The target is an AlpA family phage regulatory protein from Bradyrhizobium, possibly a single domain of it: MTGKELVDYKGLKALGIRYSKVHLGRLEEIATFPKSFKLAEHRNSPRVWMLCEVIEWIDVRAATRQPKL

The starting design is a 92-residue minibinder: SGLSNEELEKFIKGVFIKLMIKGMLGRLLKVAREKLSPEKVEKVEKRIEEFKAIKRPSWREAMEVVRNMVEDVGLEEMVEVFKEVFEELQRQ

Backbone model:
């Protein structure tokens, strides 16, 4: 099964999401940014996000900036 | 006029997040009571209570609550509710 594109912290910055790692963690805890996960259980593996969730998050935020209702 | 259902649902989701961050989900219920039938208000109340019962909700869980409200009530009616809530927020 495909369609599981992932983005890491640098990928978020490339998308224009320039929050610090600490701030991203806080946003995740209060349900205002998609949850990250680790690729490996017991290593210091990097945190990644599902790209589709990040894209939806961008779209949801943009929808209230200048709504066309 | 011209907005797809997906675009409208993204708007509703965005307003819900703003209300959640501000601790103002009560405003959603207030407007729902003004615009919706009692049966539909009860469904909105239930979904909000289900969300509040989640100890550490995720962004995805917030999105699911909005989707469920739209299924329970209908997109057009929920858009009218959230549009008014958003206008109230803009006047703050």
């Amino acid at each position: 099964m495909t369609g599981k594109e992932l983005v890491d912290y640098k990928g978020l910055k490339a998308l224009g999401i320039r929050y610090s790692k600490v701030h991203l963690g806080r946003l995740e805890e209060i349900a205002t940014f998609p949850k990250s996960f680790k690729l490996a259980e017991h290593r210091n593996s990097p945190r990644v996000w599902m790209l589709c969730e990040v894209i939806e998050w961008i779209d949801v935020r943009a929808a209230t900036r200048q709504p066309k209702l | 006029s011209g907005l797809s259902n997906e675009e409208l649902e993204k708007f509703i989701k965005g307003v819900f997040i703003k209300l959640m961050i501000k601790g103002m989900l009560g405003r959603l219920l207030k407007v729902a009571r003004e615009k919706l039938s009692p049966e539909k208000v009860e469904k909105v109340e239930k979904r909000i209570e289900e969300f509040k019962a989640i100890k550490r909700p995720s962004w995805r869980e917030a999105m699911e609550v909005v989707r469920n409200m739209v299924e329970d009530v209908g997109l057009e009616e929920m858009v009218e509710v959230f549009k008014e809530v958003f206008e109230e927020l803009q006047r703050q």

The site spans target residues 27–35, a helical face from E53 to T64, and the tail from P67 to L69. Binder helix 1 lies across target V60 and T64, while W59 in binder helix 4 rests among target F33, P34 and W57. All structures and outcomes here are computed predictions, untested by experiment. Each step modifies the template, the best design so far.

## Step 1: L3Y+K83Q

L3Y+K83Q likely makes the binder much looser than the template. Binder L3 and K83 both pack against target L69 in the template. The variant cannot be placed reliably, so its contacts offer no explanation.

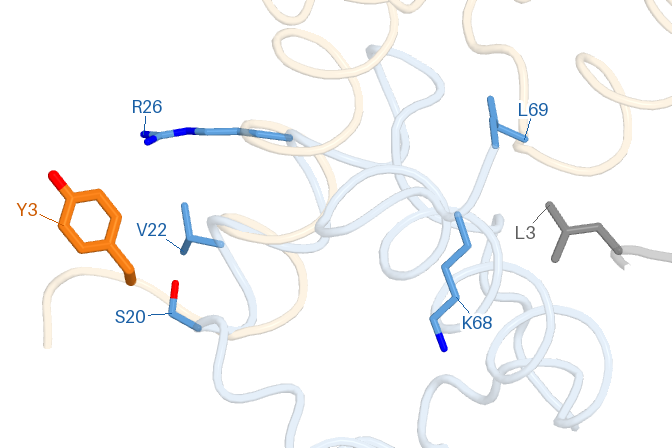
L3Y, overlaid on the template's pose near target K68 and L69, with the old side chain gray, the new one orange and target residues blue. Dashes in these pictures mark polar contacts in a single prediction; the text counts only contacts that most of the models share.

## Step 2: G14A+R56K+R60E

G14A+R56K+R60E is predicted to be a far worse binder. In the template, binder G14 grazes target V60 and T64, while binder R56 and R60 form salt bridges with target E29 and E53. No dependable binding geometry emerges, though R60E plausibly turns attraction into repulsion.

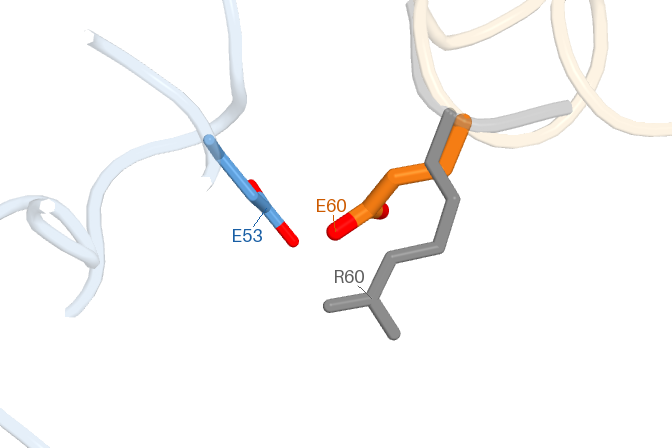
R60E, overlaid on the template's pose beside target E53.

## Step 3: K13Q+V15T+W59F

K13Q+V15T+W59F loses heavily on predicted affinity. Neutral binder Q13 keeps its packing on target V60 but gives up the salt bridge to E56, which binder K10 and R67 take over. Binder F59, smaller than tryptophan, no longer reaches target T32, E53 or E56. Binder position 15 still only brushes target T64, while binder F11 loses target A63 and T64, suggesting that helix 1 sits less well.

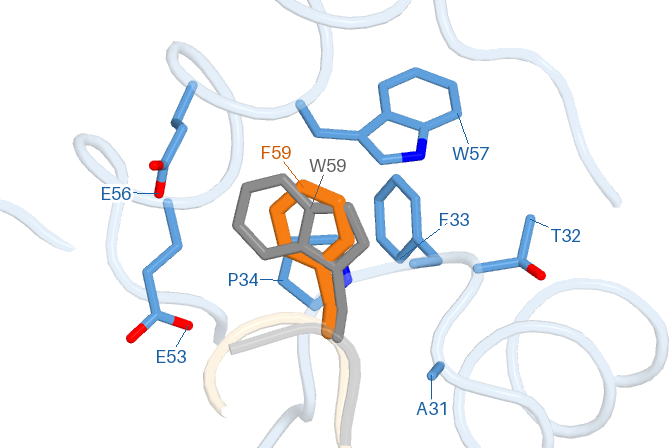
W59F among target residues including F33, P34 and W57.

## Step 4: K13Q+G14N

K13Q+G14N confers sharply diminished binding in the model, with no trustworthy placement. The binder loses the charge that pairs with target E56, and asparagine may crowd the space glycine leaves beside target V60 and T64.

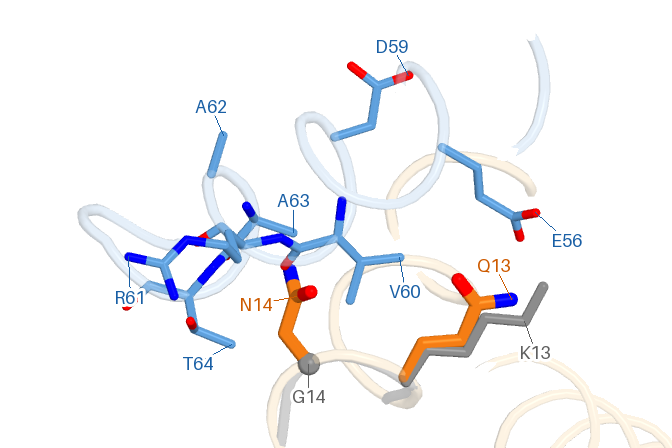
G14N and K13Q, overlaid on the template's pose near target E56, V60 and T64.

## Step 5: I17L+P57A

I17L+P57A likely loosens binding greatly. Binder I17 and P57 only skim the target around A31, and the variant's position is uncertain, so contacts do not explain the loss. Removing proline might relax the loop before binder helix 4.

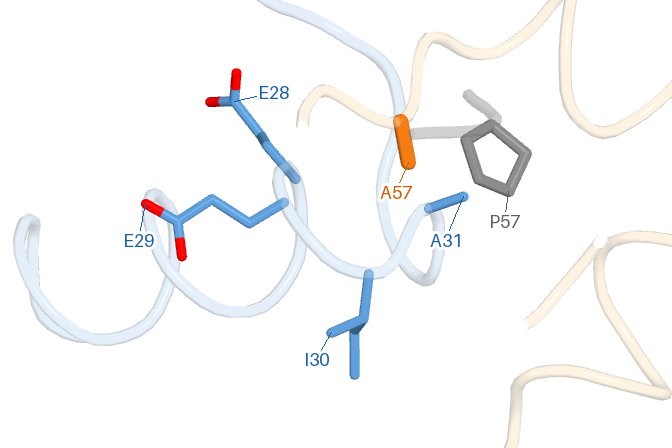
P57A near target E28, E29 and A31.

## Step 6: L3H+K10R+F11Y

L3H+K10R+F11Y is predicted to bind about as well as the template, which is retained. Binder H3 still packs on target L69. Binder R10 keeps target D59 and V60 but lacks the salt bridge, and binder Y11 keeps target A63 and L69 while releasing T64 and P67. This end of the interface appears to tolerate some rearrangement.

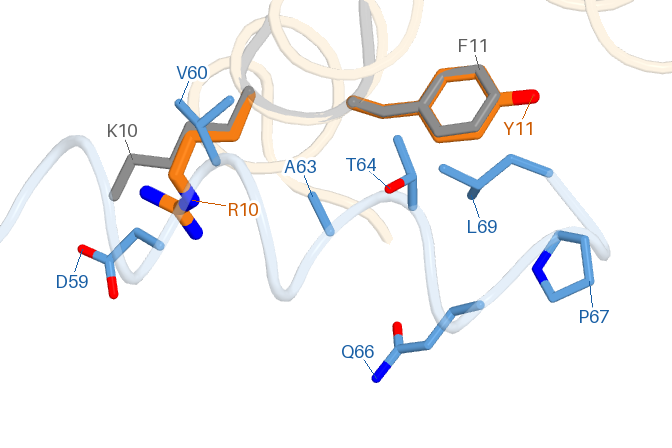
F11Y and K10R near target D59, V60, A63 and L69.

## Step 7: S58T+K83Q

S58T+K83Q loses badly on computed affinity and yields no reliable arrangement. In the template, binder S58 lies lightly against target A31 and K35, and binder K83 packs on target L69. K83Q also appears in step 1, making it a suspect, though it is never tested alone.

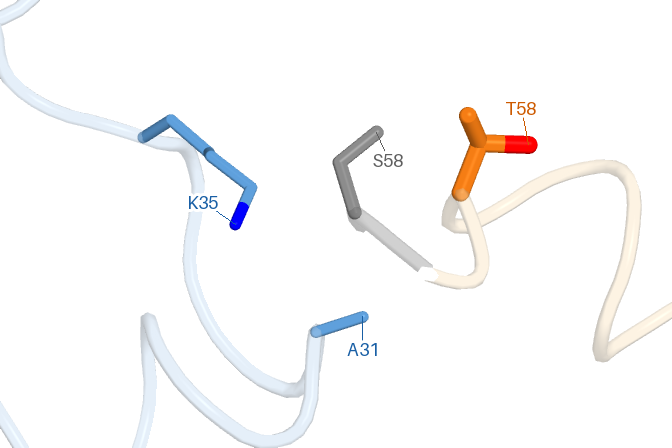
S58T beside target A31 and K35.

## Step 8: L3Y+K13Q

L3Y+K13Q confers much weaker predicted binding. Binder Y3 preserves the packing on target L69, but binder Q13 again lacks the bridge to target E56, and binder F11 leaves target P67. Every variant carrying K13Q has fared badly, suggesting that this lysine's charge matters.

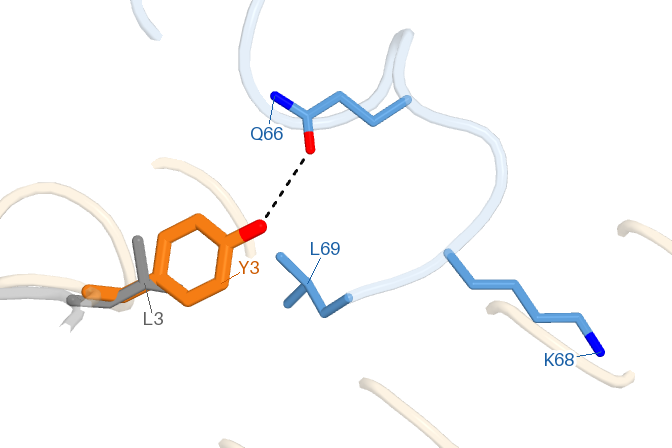
L3Y beside target Q66, K68 and L69.

## Step 9: E6R+I21E

E6R+I21E likely makes the binder tighter, and becomes the template. Binder position 6 has no lasting target contact before or after, and binder E21 packs on target T32 as isoleucine did. Binder I17 and M20 now also pack on target T32, and binder P57 on target A31. Closer seating may explain the gain, but neither substitution is isolated.

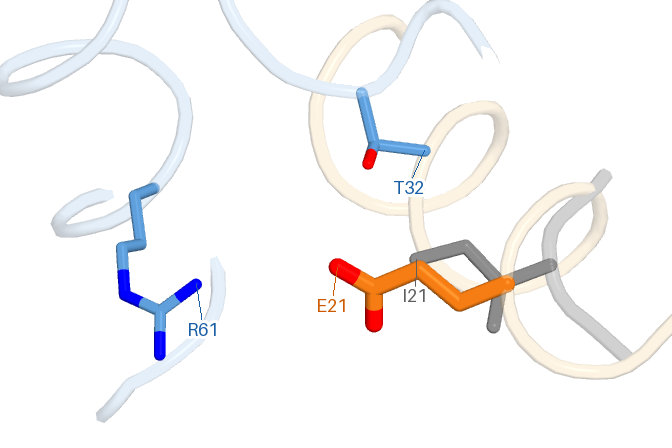
I21E near target T32 and R61.

## Step 10: M20F+E21M

M20F+E21M is predicted to be a worse binder than the new template. Binder M20 packs on target A31 and T32, whereas F20 only grazes I30 and A31. Binder position 21 loosens its hold on target T32, and binder I17 loses that contact. The rigid ring may fit this shallow patch poorly.

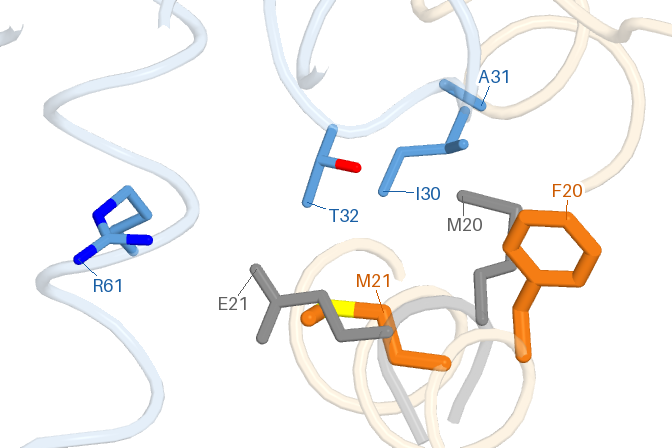
M20F and E21M near target I30, A31, T32 and R61.

## Step 11: K10E+K83R

K10E+K83R loses on modelled affinity. Binder E10 puts a negative charge beside target D59, where lysine formed a salt bridge, and binder R83 retains only slight contact with target L69. Repulsion and poorer packing may both contribute.

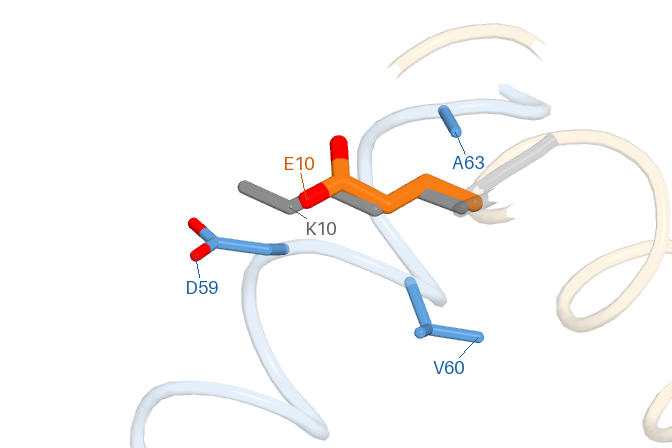
K10E near target D59, V60 and A63.

## Step 12: F11P+G14Y

F11P+G14Y confers greatly diminished binding in the prediction. Binder F11 spans target A63, T64, P67 and L69, but proline keeps only A63 and may distort helix 1. Binder Y14 gains packing on target R61 and T64, yet binder K18 and F86 lose T64, as though the added bulk wedges the proteins apart.

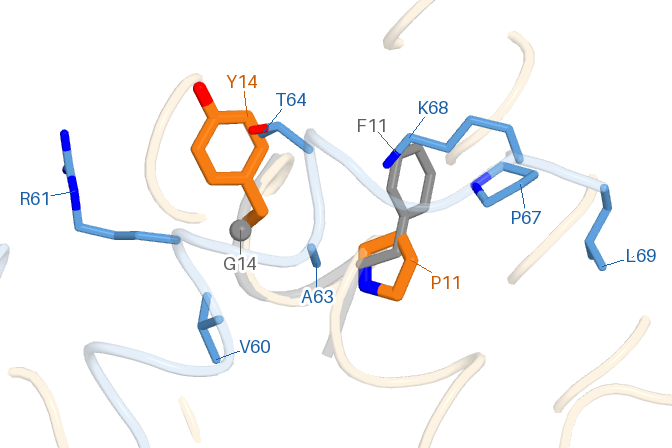
F11P and G14Y near target R61, A63, T64 and P67.

## Step 13: M20I+S58T+W59Y

M20I+S58T+W59Y likely tightens binding, and all three substitutions pass into the template. Binder I20 trades target A31 for I30 and keeps T32, while binder T58 touches target K35 more lightly than serine did. Binder Y59 covers less than tryptophan but retains target F33, P34 and W57, a patch suited to an aromatic ring. The contacts do not readily explain the gain.

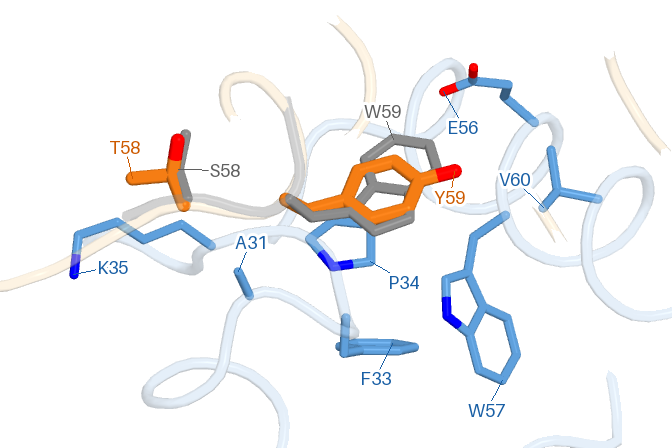
W59Y and S58T near target F33, P34, K35 and W57.

## Step 14: L3Y+E80H

L3Y+E80H is expected to bind about as well as the template, and is not carried forward. Binder Y3 keeps leucine's packing on target K68 and L69 and adds hydrogen bonds to their backbone, while binder position 80 stays out of steady contact. Bonds to an exposed tail may simply replace bonds to water.

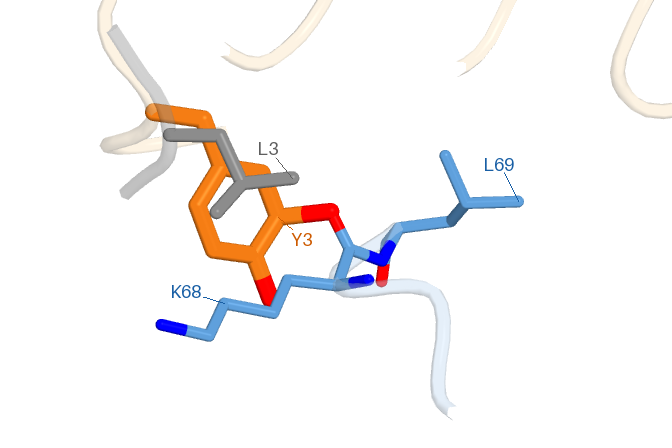
L3Y beside target K68 and L69.

## Step 15: K10L+T58S

K10L+T58S roughly ties on predicted affinity, leaving the template unchanged. Binder L10 packs on target D59 and V60, and binder S58 regains packing on target K35. Binder R6 now supplies the salt bridge to target D59, perhaps compensating for the missing lysine.

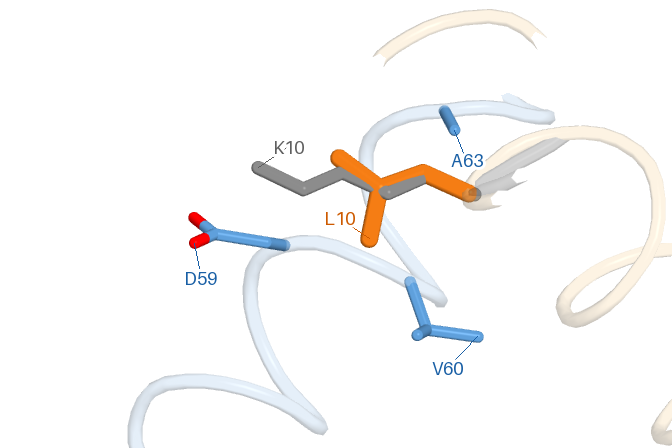
K10L near target D59, V60 and A63.

## Step 16: L3Y+A62F

L3Y+A62F confers diminished binding in the model. Binder Y3 keeps its packing and hydrogen-bonds to the backbone of target K68. Binder F62 packs on target A31, which alanine only brushed, and binder I17 and Y59 gain contacts too. Since L3Y is tolerated in step 14, A62F is the likelier cause, although the contacts do not show why.

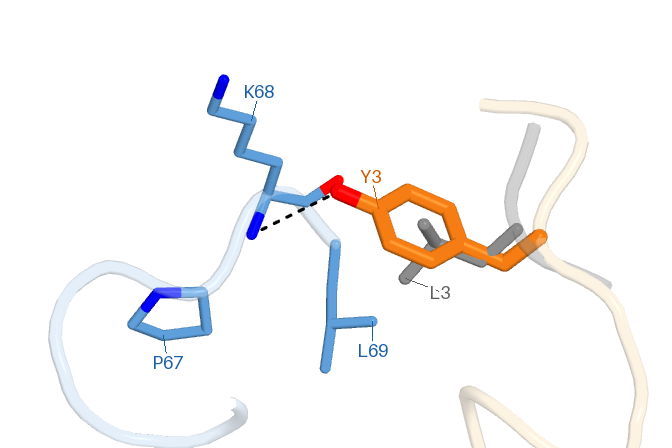
L3Y near target P67, K68 and L69.

## Step 17: K10N+G14F+M63G

K10N+G14F+M63G likely makes the binder far looser, and its placement is unresolved. Binder N10 lacks the charge that pairs with target D59, and binder F14 adds bulk facing target V60 and T64. Binder M63 makes no steady target contact, but glycine there could destabilize helix 4.

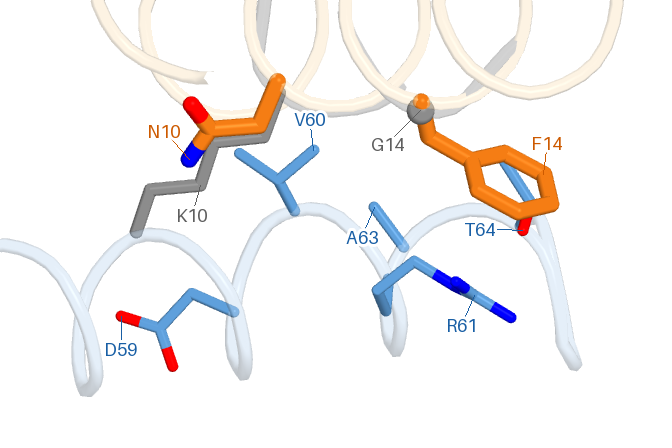
K10N and G14F, overlaid on the template's pose near target D59, V60 and T64.

## Step 18: K10V+I20F

K10V+I20F is predicted to be a much worse binder. Binder V10 packs on target D59 and V60 without a salt bridge, and binder F20 exchanges target I30 and T32 for A31. Binder F11 and F51 lose target A63 and A31, respectively. As in step 10, binder I17 loses target T32, which casts suspicion on F20.

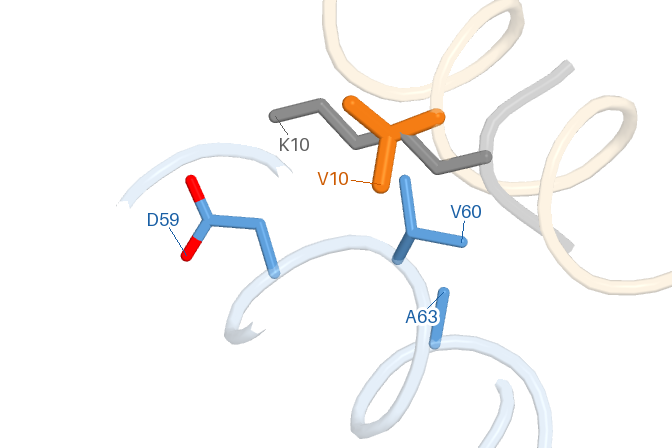
K10V near target D59, V60 and A63.

## The resulting design

The best design is the step 13 variant, which carries E6R+M20I+I21E+S58T+W59Y and is predicted to bind better than the start, with a confidently modelled interface: SGLSNRELEKFIKGVFIKLIEKGMLGRLLKVAREKLSPEKVEKVEKRIEEFKAIKRPTYREAMEVVRNMVEDVGLEEMVEVFKEVFEELQRQ

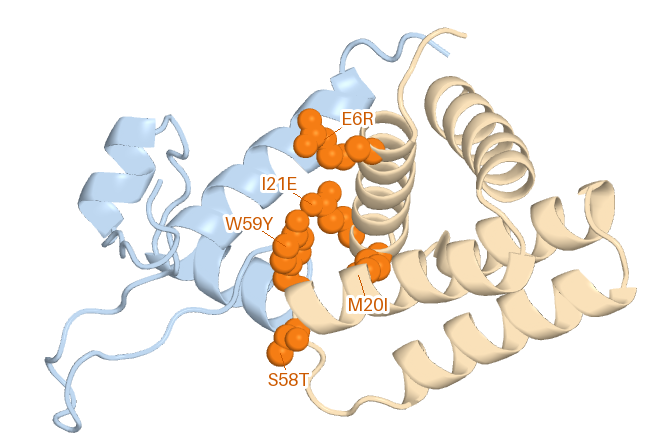
The whole final complex, with the target pale blue, the binder pale orange and side chains that differ from the start as orange spheres.

## What the target wants

The predictions favor an aromatic ring at binder position 59 against target F33, P34 and W57, with tyrosine in the best design. They favor aliphatic side chains at binder positions 17 and 20 against target T32, flanked by binder F51 and P57 on target A31. Binder F11 and F86 cover target T64 and P67, while binder L3 and the long chain of K83 pack on target L69. Position 3 also accepts histidine or tyrosine.

Charge pairs complete the modelled interface: binder K13 with target E56, binder R60 with target E53, binder K10 with target D59, and binder E21 with target R61. Position 10 is the more adaptable, accepting arginine, or leucine when binder R6 supplies the charge.

Although no substitution is tested alone, the predictions favor keeping glycine at binder position 14 and lysine at 13 and 83. They disfavor acids at binder positions 10 and 60, proline at 11, and phenylalanine at 20 or 62.